# Editing a minibinder against QueE

The target is 7-carboxy-7-deazaguanine synthase (QueE) from *Hyperthermus butylicus*.

Target sequence: MSRSARRKTSALNTVLRVVEVFASIQGEGPFTGTYSVFVRLAGCNLRCPFCDTRYAWSLEAGKPLGVEELVEEIARYEPSLVVITGGEPLLQRHPLNSLVEGLESLGLRVQLETNGILPAPARDEQLWRVYHVVSPKDVPVRVPGAKLHPSWVDYARATGRAWFKFLVANEQHVREVAEYVAKLGIPRSRVYIMPLTPEKLDMKELLELHSRIASLAVKWRLNFSPRLHLLVQLP

Starting binder sequence: SPEDVIREIDETLAKVWELTVKALEAARRGNLEEAARYLREALELMRKAAELARRIGHEELEREIREYIELIERLIEIIREQRE

Computed backbone of the complex, before any changes:
Amino acid sequence: MSRSARRKTSALNTVLRVVEVFASIQGEGPFTGTYSVFVRLAGCNLRCPFCDTRYAWSLEAGKPLGVEELVEEIARYEPSLVVITGGEPLLQRHPLNSLVEGLESLGLRVQLETNGILPAPARDEQLWRVYHVVSPKDVPVRVPGAKLHPSWVDYARATGRAWFKFLVANEQHVREVAEYVAKLGIPRSRVYIMPLTPEKLDMKELLELHSRIASLAVKWRLNFSPRLHLLVQLP
Amino acid sequence: SPEDVIREIDETLAKVWELTVKALEAARRGNLEEAARYLREALELMRKAAELARRIGHEELEREIREYIELIERLIEIIREQRE
């Protein structure tokens, strides 16, 4: 089989369009509290009205970084977790698989954040082996173009490496989430509800919202996700 | 009705993203012509969706779809750079 110079060059020079790399804590979902390095990839296939990272929507917001250089940069932080987020990271799927391969070769633990519109990983992808937090945007507040790809439910069942996280503001939202996950066959143990935080809440309001949503999580027997980084004022 | 048109736009966007995944997978296997074919089909569907949004006067949705067109065009350019 031909080993074209273009194919070899592409593998050696695989690049990602990266908005930012920074250390913080994972403030959401099953790995809340973990010392993490965040890699925010450019480009998004949604325009969520309450997105707090609008600056990552355009691919032009990202700088091209070689995957090998990025692995070395991430490794210098000595993270307990590498969180790949964005925009929507799966838009850059091919170089993302290369990044995951590099990170795993160093024994680094990886978690992906996705809106779930693009399909779950195939078995022959490096992404198959990492953890995923899937945030569908078609419930409770539907964003145009959002539809969870059904492969994510199959992937979660097959691997146990996916969880589903939903922004909620009130009990009606929680009811809609409960109906949605039941219809899709997603077990409650894989479901997180998280406060939908409007911009410019003061700390008291933020704590009250967390308390209300946490109480609803208990009432509805769902997992609760904080937005811990907001509570402790980290990026 | 405008609600029926919005539902058609939603379905069209879902198909566009499926085509985008097929294109990225074809590019990963080195099938750059196949990848380009999928992305050109995705662009045609996006332009149809943008026209549908314009017809019902939904200016914000039309603007968002035109941003998605730019995203797909940029993905095609990135794939062409890999041919170099």

All structures and effects described here come from computation, not from laboratory measurement.

## 1. E64Y + E67D

E64Y + E67D, in the binder's third helix, is predicted to diminish binding greatly. In the starting design, both glutamates lie against target R47, and E67 forms a salt bridge with it. The variant has no reliably modelled position on the target. A bulky ring and a shorter acid may fit poorly around that arginine, but their effects cannot be separated. The starting design remains the parent, the best design so far.

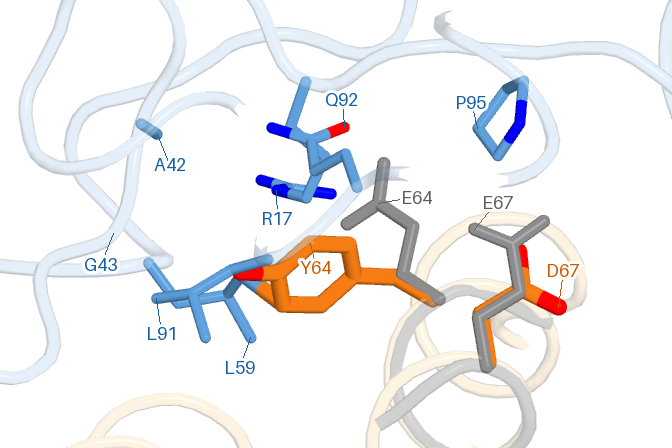
E64Y + E67D near target R17, L59 and L91, with the old binder laid onto the new pose, old side chains gray, new ones orange and target residues blue. Throughout, dashed lines are the polar contacts of just the one model drawn; the text follows the consensus of the predictions, so the two can differ.

## 2. V21A + Y68W

With V21A + Y68W, affinity is expected to be greatly enhanced. In the first helix, alanine keeps valine's contact with target P119 but gives up L118. Tryptophan at 68 covers target N45, L46 and R47 as tyrosine does, while its hydrogen bond goes to the backbone of C44 instead of R47. Binder R28 also gains contact with target E125. The smaller alanine may let the helix settle better, although either edit could be responsible. Both are carried forward.

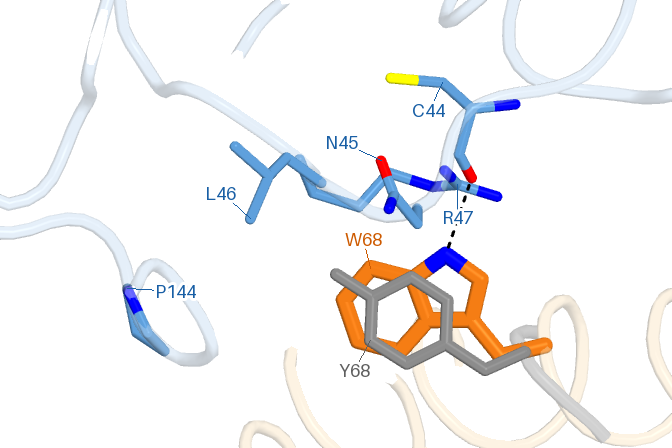
Y68W beside target C44, N45, L46 and R47.

## 3. W68Y + R74M

The pair W68Y + R74M is predicted to boost binding. Tyrosine regains its hydrogen bond to the backbone of target R47. Further along the third helix, methionine rests against target L59 and E60, replacing an arginine that touches L59 but sits near the positive charge of target R17. The restored bond, relief from repulsion, or both could help. This variant becomes the parent.

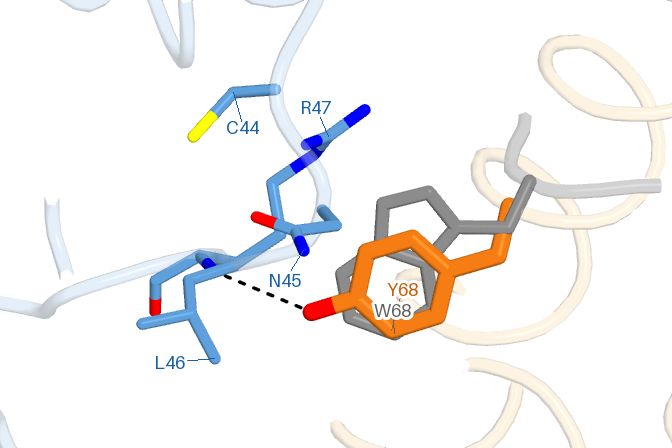
W68Y beside the target loop from C44 to R47.

## 4. T20L + M74R

T20L + M74R leaves predicted affinity essentially unchanged. Threonine in the first helix only grazes target L91, whereas leucine makes a hydrophobic contact with L118. Arginine at 74 forms a salt bridge with target E60 but again approaches R17. These changes may be individually small or may cancel, and the parent is kept.

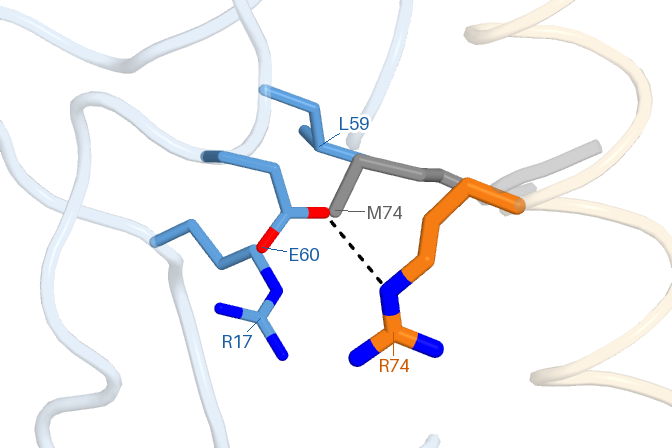
M74R among target R17, L59 and E60.

## 5. L71F

On its own, L71F is expected to reduce affinity sharply. This third-helix leucine nestles against target L59 and L91, and with phenylalanine the binder can no longer be placed with confidence. Both side chains are hydrophobic, so shape is the likely problem: a broad, rigid ring may not fit where leucine does. The parent keeps L71.

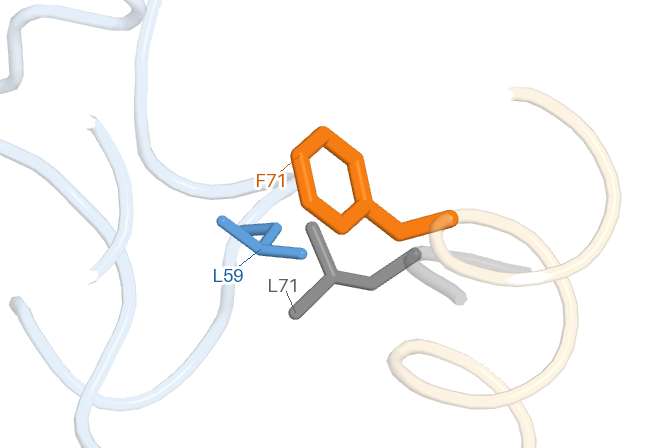
L71F near target L59, with the old binder superimposed on the new pose.

## 6. W17F + M74R

Combining W17F + M74R is predicted to diminish binding substantially. Binder W17, in the first helix, lies against target N45 and I117. Phenylalanine keeps those neighbors and adds L46 and G145, so touching more residues is no guarantee of improvement. R74 again pairs with target E60 near R17, while binder E67 loses its packing against target R47.

Because M74R also appears in the neutral variant 4, suspicion falls on losing tryptophan's larger ring and hydrogen-bond donor, though W17F is not tested alone. Neither edit is kept.

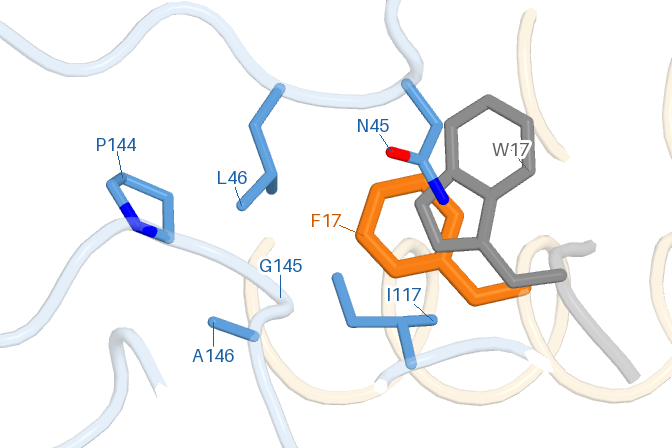
W17F amid target N45, L46, I117 and G145.

## 7. E60D + M74R

For E60D + M74R, the prediction is a slight boost in binding. Binder position 60, in the third helix, makes no lasting target contact with either acid. Arginine at 74 keeps methionine's contact with target L59 and forms a salt bridge with the target's own E60, despite nearby R17. That bridge may help, but the mixed results with M74R leave the cause uncertain. Both edits enter the parent.

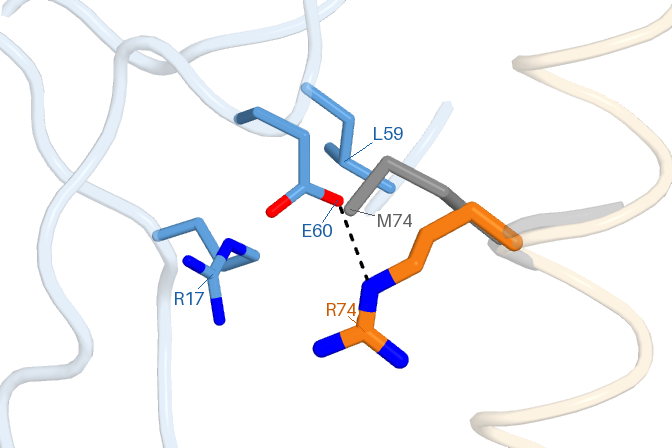
M74R with target R17, L59 and E60.

## 8. D60E + E64L

D60E + E64L is expected to reduce affinity severely. In the parent, binder D60 has no steady partner and E64 lies against target R47, while the variant's placement is too uncertain to assign contacts. Together with variant 1, this suggests that position 64 prefers a polar side chain to a large, mostly nonpolar one, although both variants carry another edit. The parent stands.

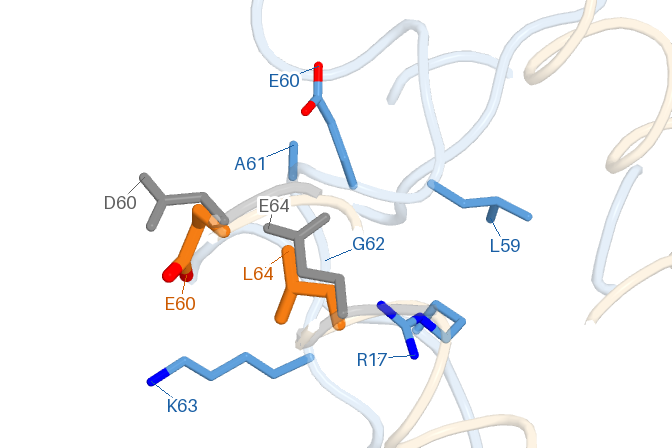
D60E + E64L, with the old binder overlaid on the new pose and target R17, L59 and E60 drawn.

## 9. L13F + D60E

After L13F + D60E, predicted binding is about the same. Phenylalanine in the first helix meets target P144 and G145 just as leucine does, and binder position 60 still has no stable contact. This loop surface seems to accept either hydrophobic shape with no clear reward for extra size. The edits are not adopted.

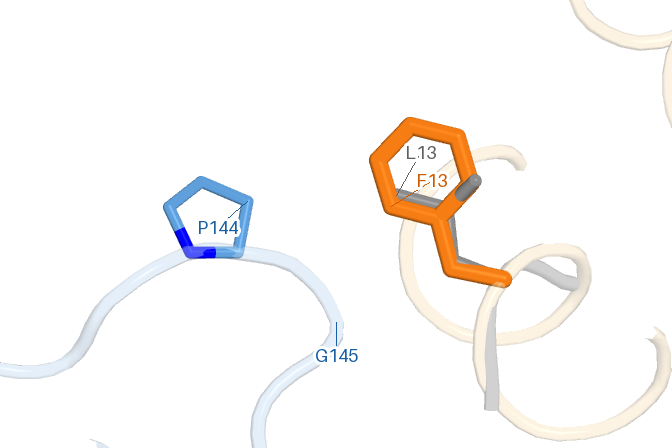
L13F against target P144 and G145.

## 10. D60E + Q82L

The combination D60E + Q82L is predicted to diminish binding markedly. Near the end of the third helix, leucine reaches target L12, where glutamine has no regular partner. Binder position 60 stays out of contact. These contacts do not explain the loss, and the parent is unchanged.

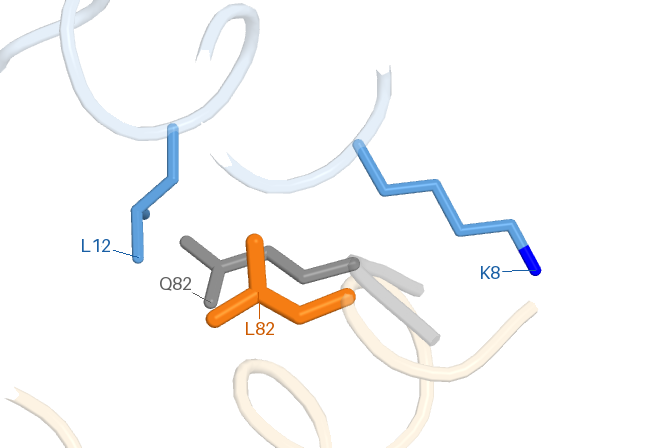
Q82L near target K8 and L12.

## 11. D60E + L75F

Together, D60E + L75F are expected to reduce affinity slightly. Binder L75, in the third helix, only brushes target L59 and L91. Phenylalanine engages L91 more fully, but binder L24 loses its own contact there, so the ring may simply displace a useful neighbor. D60E again adds no contact, yet a contribution from it cannot be excluded. Neither edit carries forward.

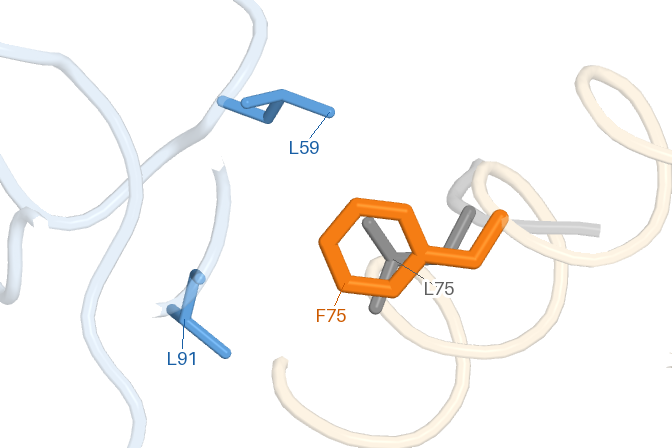
L75F beside target L59 and L91.

## 12. A36E + L39Q + E64Q

A36E + L39Q + E64Q makes little difference to expected affinity. Positions 36 and 39, in the second helix, have no persistent target contact before or after. Glutamine at 64 lies against target R47 as glutamate does, suggesting that a negative charge is dispensable there.

Elsewhere, binder E18 gains a salt bridge to target K147, and binder L24 shifts from target L91 to L118. Binder R74 settles against target E60 and away from R17. With no net gain, the parent stays.

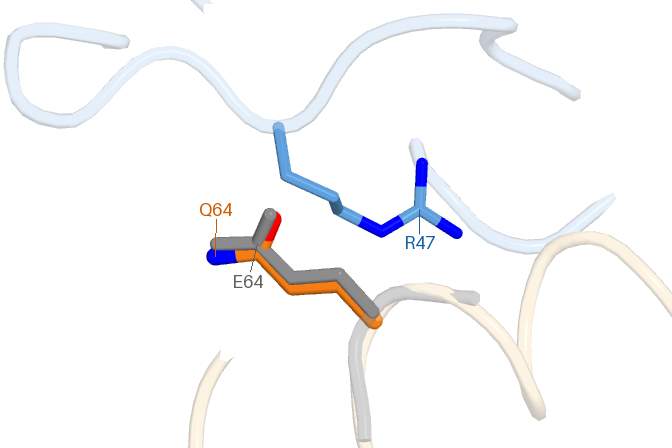
E64Q next to target R47.

## 13. A14E + A27E

In the first helix, A14E + A27E is predicted to boost binding slightly. Alanine at 14 scarcely reaches target G145, whereas glutamate lies along G145 and K147 and forms a salt bridge with R142. Position 27, previously without a partner, now meets target H94, and binder L24 adds contact with target L118. An acid plausibly suits the basic loop around R142, though neither edit is isolated. Both join the parent.

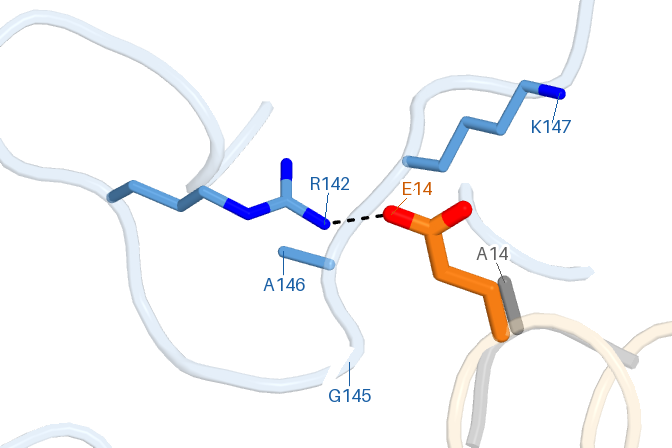
A14E beside target R142, G145 and K147.

## 14. D10Q + E67T + Y68T

With D10Q + E67T + Y68T, a slight reduction in affinity is expected. In the first helix, glutamine keeps aspartate's hydrogen bond to the backbone of target G145 but touches R142 without a salt bridge. Binder T67 replaces the salt bridge to target R47 with hydrogen bonds. Binder T68 only skims target N45 and R47, losing tyrosine's broad contact and backbone bond.

Binder E14 also switches its salt bridge from target R142 to K147 and leaves G145, and binder W17 loses a hydrogen bond to the backbone of target N45. New contacts from binder L71 to target N45 and binder R74 to target E60 may soften these losses. The parent is retained.

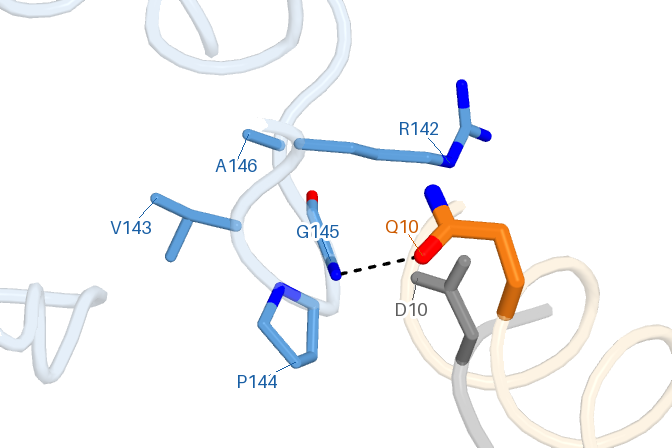
D10Q beside the target loop from R142 to A146.

## What this target wants from a binder

The best design is variant 13, which carries A14E + V21A + A27E + E60D and is predicted to bind far better than the start.

Final sequence: SPEDVIREIDETLEKVWELTAKALEAERRGNLEEAARYLREALELMRKAAELARRIGHEDLEREIREYIELIERLIEIIREQRE

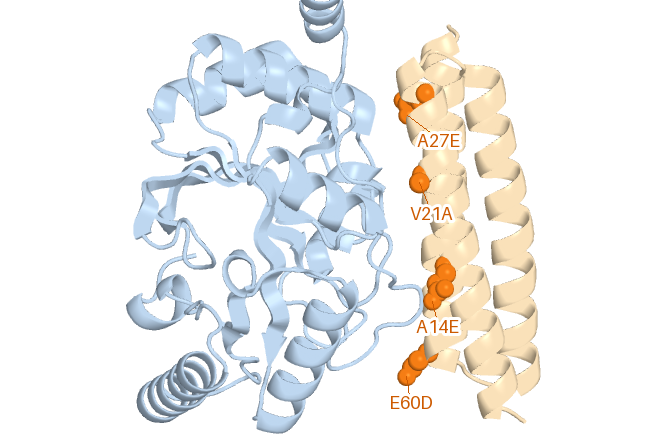
The final complex, with the target pale blue, the binder pale orange and side chains that differ from the start as orange spheres.

The predictions favor a hydrophobic center with carefully sized side chains: binder W17 against target N45 and I117, binder L71 against target L59 and L91, and binder L24 against target L91 and L118. A small alanine at 21, facing target P119, is the only edit surviving from the largest gain, though it is never tested alone. Position 13 appears to accept leucine or phenylalanine.

Around this center, the models favor complementary charges and backbone hydrogen bonds. Binder D10 and E14 pair with target R142, and binder R28 and R29 with target D124. Target R47 is met by glutamate or glutamine at 64, glutamate at 67 and tyrosine at 68. Either arginine or methionine can serve at 74.

The predictions argue most directly against phenylalanine at 71. With less certainty, because the edits come paired, they also disfavor tyrosine or leucine at 64, phenylalanine at 17 and leucine at 82.